Engineer: The design is an antibody Fv against the daunorubicin resistance ATP-binding protein DrrA from Streptococcus, possibly just one domain of it.

Target: MKTLSFELLPGQSHLVSHYEGLPDMTIDRQGNSLNIEFDSSCYQSADIIKQTLSDFEIRDLKMMDTDIEDIIRRFYRKEL

Starting design: VH: EVQLQQSGAELVKAGASVKLSCPASGLSDYANSSHWVKQRPEQGLEWIGRILLNFGLTKFDPKFQGKATITADTSSNTAYLQLSSLTSEDTAVYYCARMLRGALKYWGQGTTLTVSS VL: DIQMTQSSSSFSVSLGDRVTITCKATEDIYDVLAWYQQKPGSAPRLLISGASNLETGVPSRFSGSGSGKDYTLSITSLQTEDVATYYCQQHYTNLITFGGGTKLEIK

Predicted starting complex, target first:
Amino acid sequence: MKTLSFELLPGQSHLVSHYEGLPDMTIDRQGNSLNIEFDSSCYQSADIIKQTLSDFEIRDLKMMDTDIEDIIRRFYRKEL
Amino acid sequence: EVQLQQSGAELVKAGASVKLSCPASGLSDYANSSHWVKQRPEQGLEWIGRILLNFGLTKFDPKFQGKATITADTSSNTAYLQLSSLTSEDTAVYYCARMLRGALKYWGQGTTLTVSS
Amino acid sequence: DIQMTQSSSSFSVSLGDRVTITCKATEDIYDVLAWYQQKPGSAPRLLISGASNLETGVPSRFSGSGSGKDYTLSITSLQTEDVATYYCQQHYTNLITFGGGTKLEIK
Repeated sequence: MKTLSFELLPGQSHLVSHYEGLPDMTIDRQGNSLNIEFDSSCYQSADIIKQTLSDFEIRDLKMMDTDIEDIIRRFYRKEL
Repeated sequence: EVQLQQSGAELVKAGASVKLSCPASGLSDYANSSHWVKQRPEQGLEWIGRILLNFGLTKFDPKFQGKATITADTSSNTAYLQLSSLTSEDTAVYYCARMLRGALKYWGQGTTLTVSS
Repeated sequence: DIQMTQSSSSFSVSLGDRVTITCKATEDIYDVLAWYQQKPGSAPRLLISGASNLETGVPSRFSGSGSGKDYTLSITSLQTEDVATYYCQQHYTNLITFGGGTKLEIK
């Protein structure tokens, strides 16, 4: 299991996740914090990140895996 | 610049099937769902369904369950709408669209389908 | 699923008028609402997302408001290019629904 944590830009309470209800994925949103726990054998983190960027504007993201964090930071910077 | 260049007009016999295409270009990584919308002559917009391109997951309005199939080819950034068992009620313009932040921001020009007896 | 009703199918309007188009949902949709403009022979164009967020390139005479079930598109100082059909659309649920449309016609 891996966790992606997104910090959303403010003012997006009217936006919803379009991948809600996918198997082996748990989505928890509290205000501007969006946390996605998923089975990495079933999902690629890149696909989840792409869908999340389609649904929301983000300030930052973090993964609970140190090696992926640098790749995610570069991807985030290019999208902003 | 984003361009959704839909396939050309179709004239098809009742009872047959048709497959419409919507190749996209110029899209950033942000527009990862493809939607299809029907509009009959002088009528309103009807949402048919969508595909989440990254997951291949579809959702349809119940009215189109069994009528419509939505697929995608991610290598060509192309979405498809297949309509089966065509009747005169299927004569319409069909739009593809890409969603960004909860709204259909990018639209194709529409494909006119005419179903003949 | 959530139904969207635009009670007026058409309005006769004059240039320079203030025009108000309404849209009502059967359930609360929490501002997850968009407005589209469509001219004959053309695809719809997104005007407003999130009930009130004006899309880039849309003239400032367009504005959106409302909450809960009741939403409004306003056009101040109507121009000839604003003659079109206007649709609301909710996406609070995964089953997107459009209103029936409201057509503006010049007197």

How does it sit?

Analyst: All structures and binding effects here are computed, not measured. HC and LC mark the binder's heavy and light chains, and each chain is numbered sequentially.

HC Phe55, in CDR-H2, lies against target Leu22, Tyr43, Asp47, Ile48 and Gln51. HC Tyr30, Asn32 and Arg101 hydrogen-bond around target Ser54, near a helix end. LC Asn53 and His91 hydrogen-bond to target His14 and His18, respectively, on another helix.

Engineer: Is HC Asn54Leu predicted to improve on this baseline?

Analyst: No, it is roughly equal. Leucine keeps the contact with target Asp47 and extends along the helix to Lys50 and Gln51, but LC Asn53 loses its hydrogen bond. Only improvements carry forward, so the baseline stays.

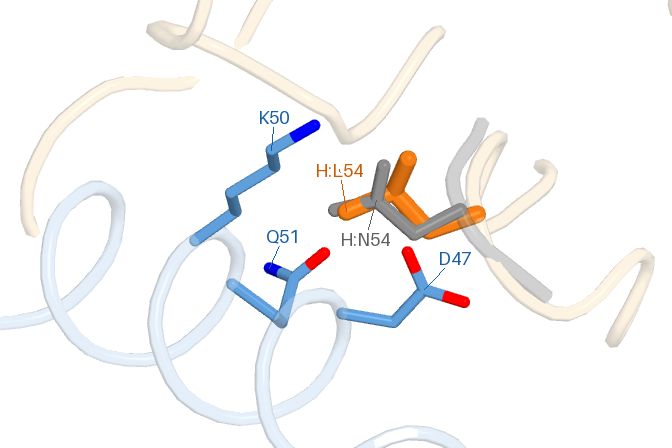
HC Asn54Leu, with the old side chain gray, the new one orange, and target Asp47, Lys50 and Gln51 blue. These views use one predicted model apiece and draw its polar contacts as dashes; the discussion ignores those that don't recur across predictions.

Engineer: Would you expect HC Gly56Arg/Gly102Phe with LC His91Tyr to help engagement?

Analyst: No, predicted engagement seems unaffected. In CDR-H3, HC Phe102 reaches target Leu15, His18, Asp55 and Phe56, where glycine only grazes Leu15. HC Arg56 finds no stable partner, and LC Tyr91 meets target His18 much as histidine does. Contacts lost by HC Arg101 and LC Asn53 may offset the gains.

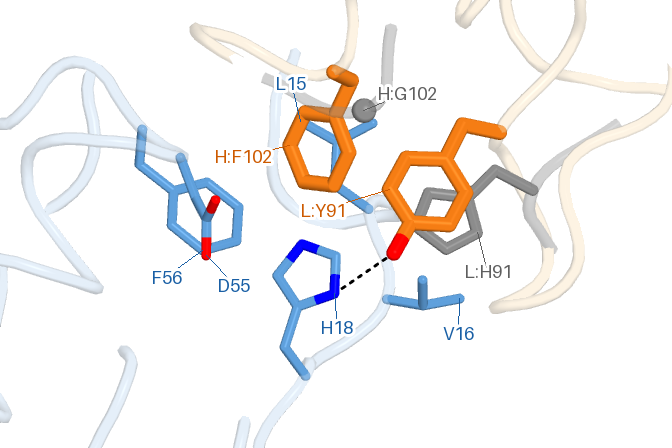
HC Gly102Phe and LC His91Tyr with target Leu15, His18, Asp55 and Phe56.

Engineer: Does HC Asp29His have better predicted binding than the baseline?

Analyst: No, it declines sharply, and the mutant cannot be placed reliably. This CDR-H1 aspartate only brushes target Lys50. Charge attraction may matter, but so slight a contact hardly explains the drop.

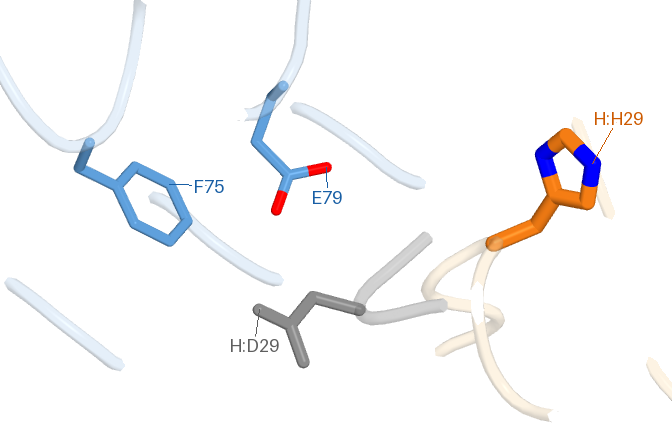
HC Asp29His laid onto the baseline pose, with target Phe75 and Glu79.

Engineer: Say whether HC Ala31Leu with LC Tyr92Leu raises predicted binding.

Analyst: It doesn't; the prediction is flat. Both positions stay peripheral, HC Leu31 by target Ser54 and LC Leu92 by target Val16 and His18, so neither leucine seems to bury much surface.

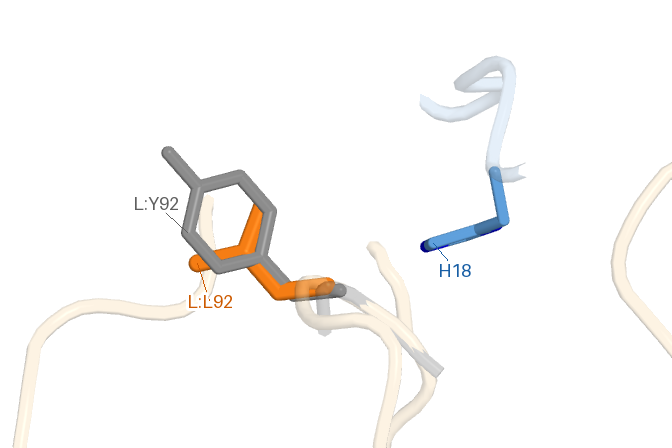
LC Tyr92Leu with target His18.

Engineer: Is HC Tyr30His a predicted improvement?

Analyst: No, a step backward. Tyrosine rests on target Leu53, and its backbone hydrogen-bonds to Ser54. The smaller, more polar histidine keeps neither interaction. HC Arg101 also loses contacts, suggesting that the tyrosine helps seat CDR-H3.

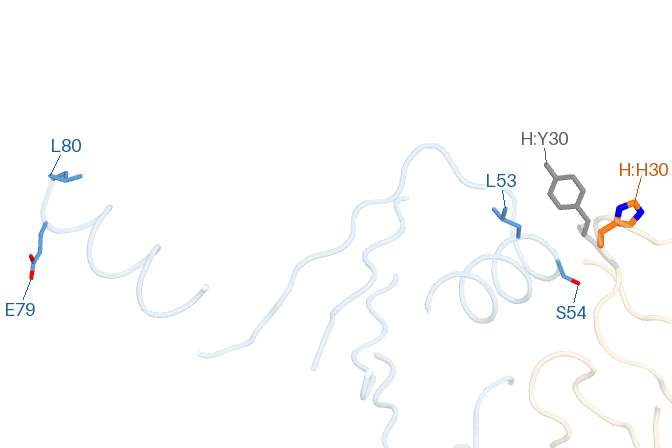
HC Tyr30His with target Leu53 and Ser54.

Engineer: Should HC Asn54Leu/Gly102Phe with LC Tyr92Leu help engagement?

Analyst: Yes, it is predicted to help, and this becomes the baseline. HC Leu54 adds target Gln51 to its Asp47 contact. HC Phe102 spreads over target His14, His18, Asp55 and Phe56, and LC Leu92 now settles against target Leu15. Each substitution has appeared in a neutral mutant, so the added hydrophobic packing seems to pay off in combination.

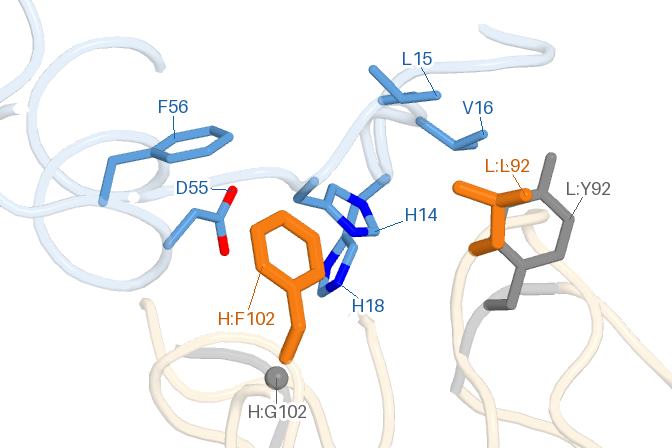
HC Gly102Phe and LC Tyr92Leu with target His14, Leu15, His18, Asp55 and Phe56.

Engineer: Does modelled binding improve with HC Phe55Lys/Phe102Leu and LC Leu92Val?

Analyst: No, it falls steeply, with no dependable pose. Lysine brings charge to the largely hydrophobic patch around target Leu22, Tyr43 and Ile48, while the other substitutions shrink side chains that touch the target. Any of them could contribute.

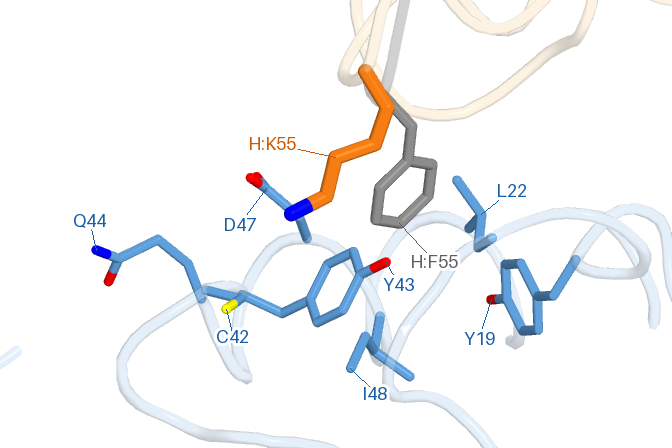
HC Phe55Lys laid onto the baseline pose, with target Leu22, Tyr43 and Ile48.

Engineer: Does HC Asn32His/Leu57Phe/Arg101Lys raise predicted binding?

Analyst: It doesn't; the prediction is level. HC Lys101 keeps arginine's hydrogen bond to the target Leu53 backbone and forms a salt bridge with Glu57, so another long cation seems acceptable. HC Phe57 touches target Pro23 as well as Leu22, while HC His32 stays marginal.

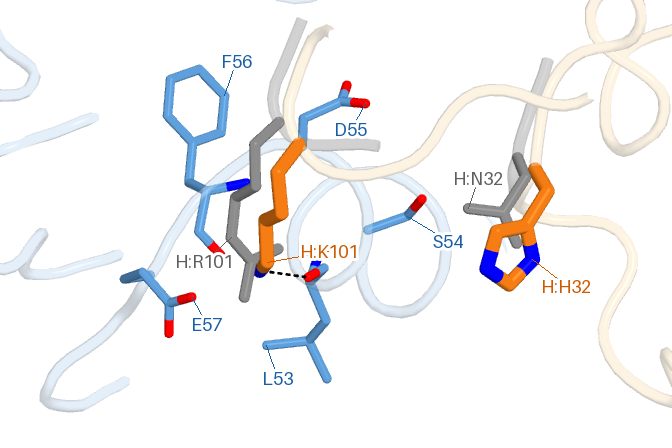
HC Asn32His/Arg101Lys with target Leu53, Ser54, Phe56 and Glu57.

Engineer: Is HC Asn32Asp/Ser33Ala/Phe55Asn predicted to beat the baseline?

Analyst: No, it is a large step backward, and its placement is uncertain. Of the replaced residues, only HC Phe55 has extensive target contacts. Trading its ring for a small polar amide is the likeliest cause, though it is not isolated.

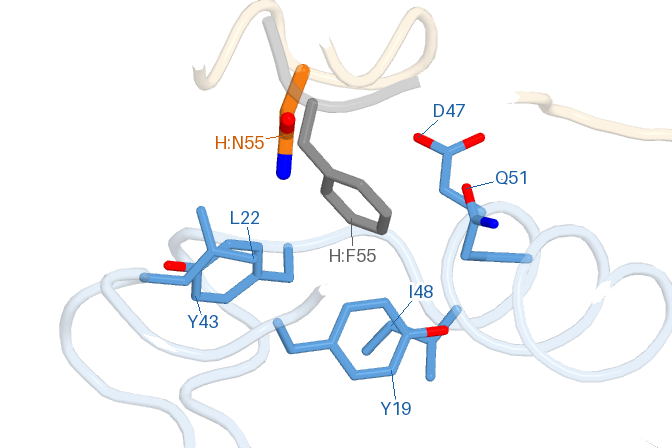
HC Phe55Asn laid onto the baseline pose, with target Tyr19, Tyr43 and Ile48.

Engineer: Would you expect HC Phe102Thr to help?

Analyst: No, it is expected to hinder engagement. Threonine loses the ring's contacts with target His14, His18, Asp55 and Phe56, and neighbouring HC Leu100 and Arg101 lose packing too. It is probably too short to span the two helices.

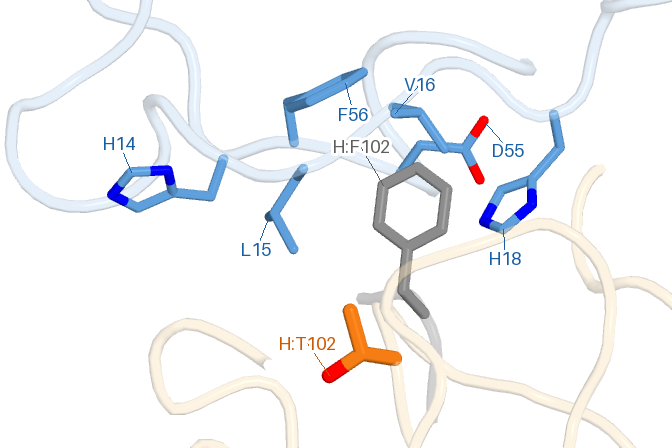
HC Phe102Thr with target His14, His18, Asp55 and Phe56.

Engineer: Against the baseline, does HC Gly56Arg improve binding?

Analyst: Yes, predicted binding improves, and the substitution is kept. Neither residue holds a steady target contact, so there is no direct explanation. The effect may be indirect: HC Arg101 gains a salt bridge with target Glu57, and LC His91 gains packing against target His18.

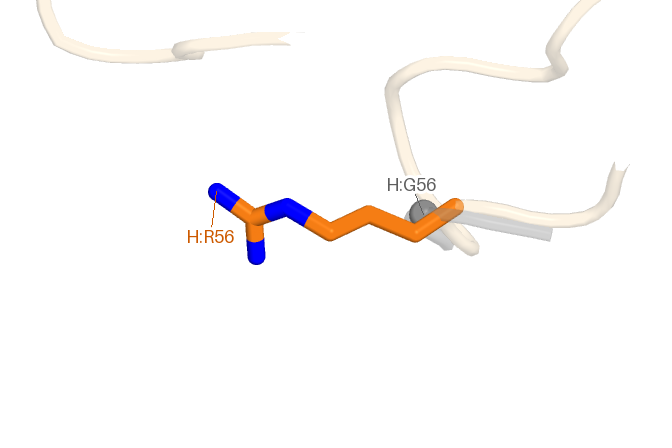
HC Gly56Arg, with no target residue close enough to draw.

Engineer: Say whether HC Ser33Arg raises predicted binding.

Analyst: It doesn't; the result is flat. Arginine reaches from CDR-H1 to form a salt bridge with target Asp55, where serine has no partner. However, the pose shifts and HC Ala31 and Arg50 lose hydrogen bonds, which may cancel the benefit.

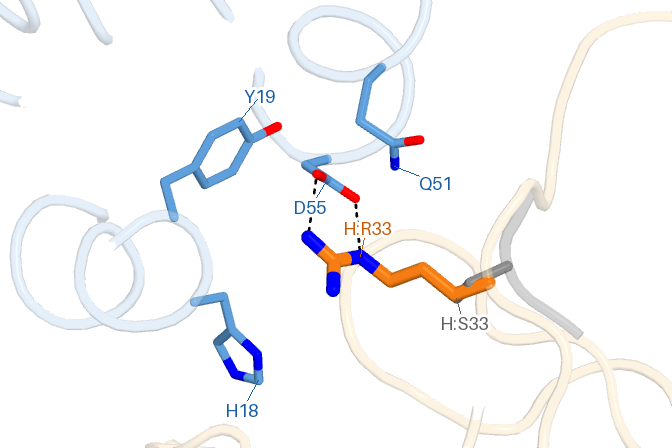
HC Ser33Arg with target His18, Tyr19, Gln51 and Asp55.

Engineer: Is HC Leu54Asn/Leu57Ser predicted to be an improvement?

Analyst: No, a step backward. HC Asn54 still meets target Asp47, but HC Ser57 gives up leucine's packing against target Tyr19 and Leu22. Lost hydrophobic cover is a plausible cause, although the two substitutions cannot be separated.

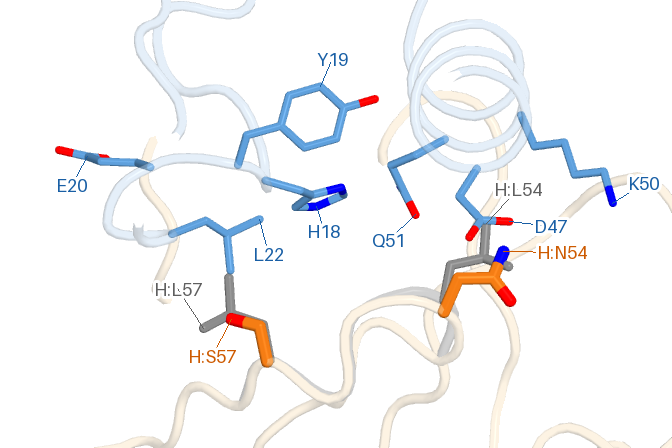
HC Leu54Asn/Leu57Ser with target Tyr19, Leu22 and Asp47.

Engineer: Should HC Phe55Ile/Leu100Gly with LC His91Asp help engagement?

Analyst: No, it is predicted to hinder it severely, and no reliable pose emerges. The mutant removes the ring beside target Tyr43, the leucine against target Ser54 and the histidine bonded to target His18. Their individual costs are unknown.

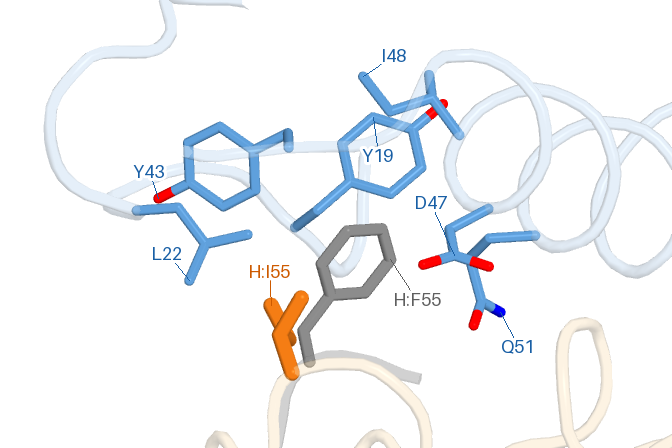
HC Phe55Ile laid onto the baseline pose, with target Leu22, Tyr43 and Ile48.

Engineer: Does HC Arg101Met/Phe102Val with LC Val32Leu improve computed binding?

Analyst: No, it declines greatly, leaving no trustworthy pose. Methionine cannot keep arginine's salt bridge with target Glu57, and valine lacks phenylalanine's reach. LC Leu32 also adds bulk where valine already meets target Leu15. All three may play a part.

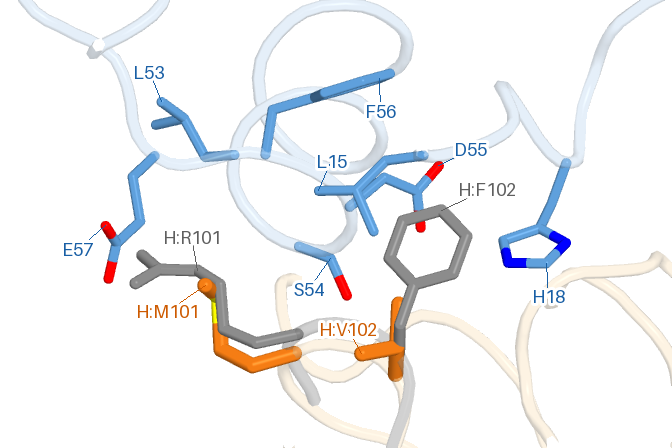
HC Arg101Met/Phe102Val with target Leu15, His18, Phe56 and Glu57.

Engineer: Say whether HC Ser33Arg with LC His91Tyr raises predicted binding.

Analyst: It does, and both join the baseline. HC Arg33 again pairs with target Asp55. In CDR-L3, where histidine contacts only target His18, LC Tyr91 leans on target Leu15 and bonds to His18 through its own backbone. Since HC Ser33Arg alone is neutral, tyrosine makes the difference here, though it may need the arginine.

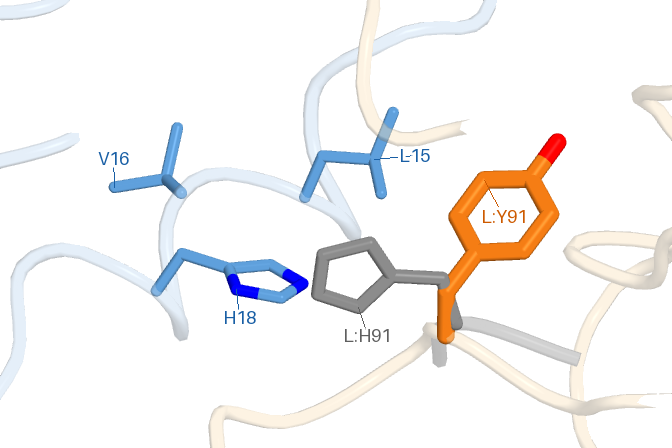
LC His91Tyr with target Leu15, Val16 and His18.

Engineer: Is HC Asn32Met/Phe55Trp with LC Tyr30Phe a predicted improvement?

Analyst: No, roughly equal. HC Trp55 covers target Tyr43, Asp47, Ile48 and Gln51 as phenylalanine does, and LC Phe30 stays against target His14. HC Met32 adds a backbone hydrogen bond to target Ser54. The aromatic exchanges appear to be tolerated.

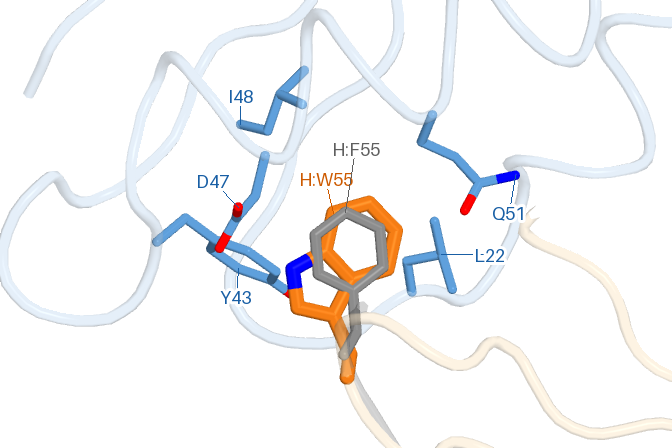
HC Phe55Trp with target Tyr43, Asp47, Ile48 and Gln51.

Engineer: Which design is best overall?

Analyst: The one carrying HC Ser33Arg/Asn54Leu/Gly56Arg/Gly102Phe and LC His91Tyr/Tyr92Leu. It is predicted to bind far better than the start, with a confidently modelled interface.

Final design: VH: EVQLQQSGAELVKAGASVKLSCPASGLSDYANRSHWVKQRPEQGLEWIGRILLLFRLTKFDPKFQGKATITADTSSNTAYLQLSSLTSEDTAVYYCARMLRFALKYWGQGTTLTVSS VL: DIQMTQSSSSFSVSLGDRVTITCKATEDIYDVLAWYQQKPGSAPRLLISGASNLETGVPSRFSGSGSGKDYTLSITSLQTEDVATYYCQQYLTNLITFGGGTKLEIK

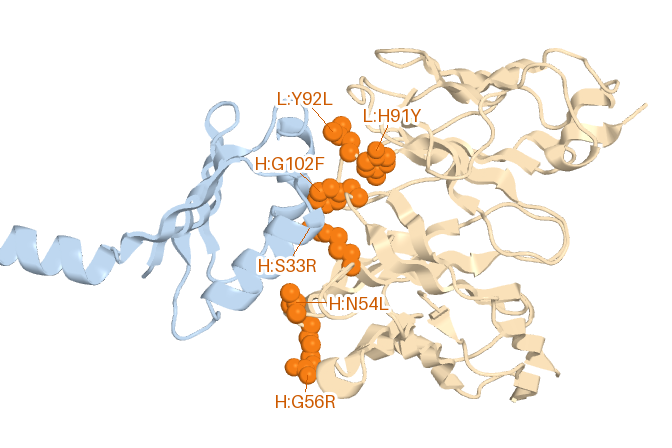
The final complex, with the target pale blue, the binder pale orange and the substituted side chains as orange spheres.

Engineer: What does this target want from a binder?

Analyst: The predictions favor two aromatic anchors: phenylalanine or tryptophan at HC 55, against target Tyr43 and Ile48, and phenylalanine at HC 102, across target Leu15, His18, Asp55 and Phe56. Around them, they favor hydrophobic side chains at HC 54, HC 57 and LC 92, and tyrosine at LC 91 together with HC Arg33.

They also favor complementary charges: HC Asp29 by target Lys50, HC Arg33 by target Asp55, and arginine or lysine at HC 101 by target Glu57. HC Arg56 appears to help indirectly.

They argue against histidine at HC 29 or 30 and against shrinking HC Phe102. With less certainty, because the substitutions come in groups, they also disfavor a nonaromatic HC 55, a small polar HC 57 and an uncharged HC 101. A new contact alone often leaves predicted binding unchanged, so neutral substitutions are worth trying in combination.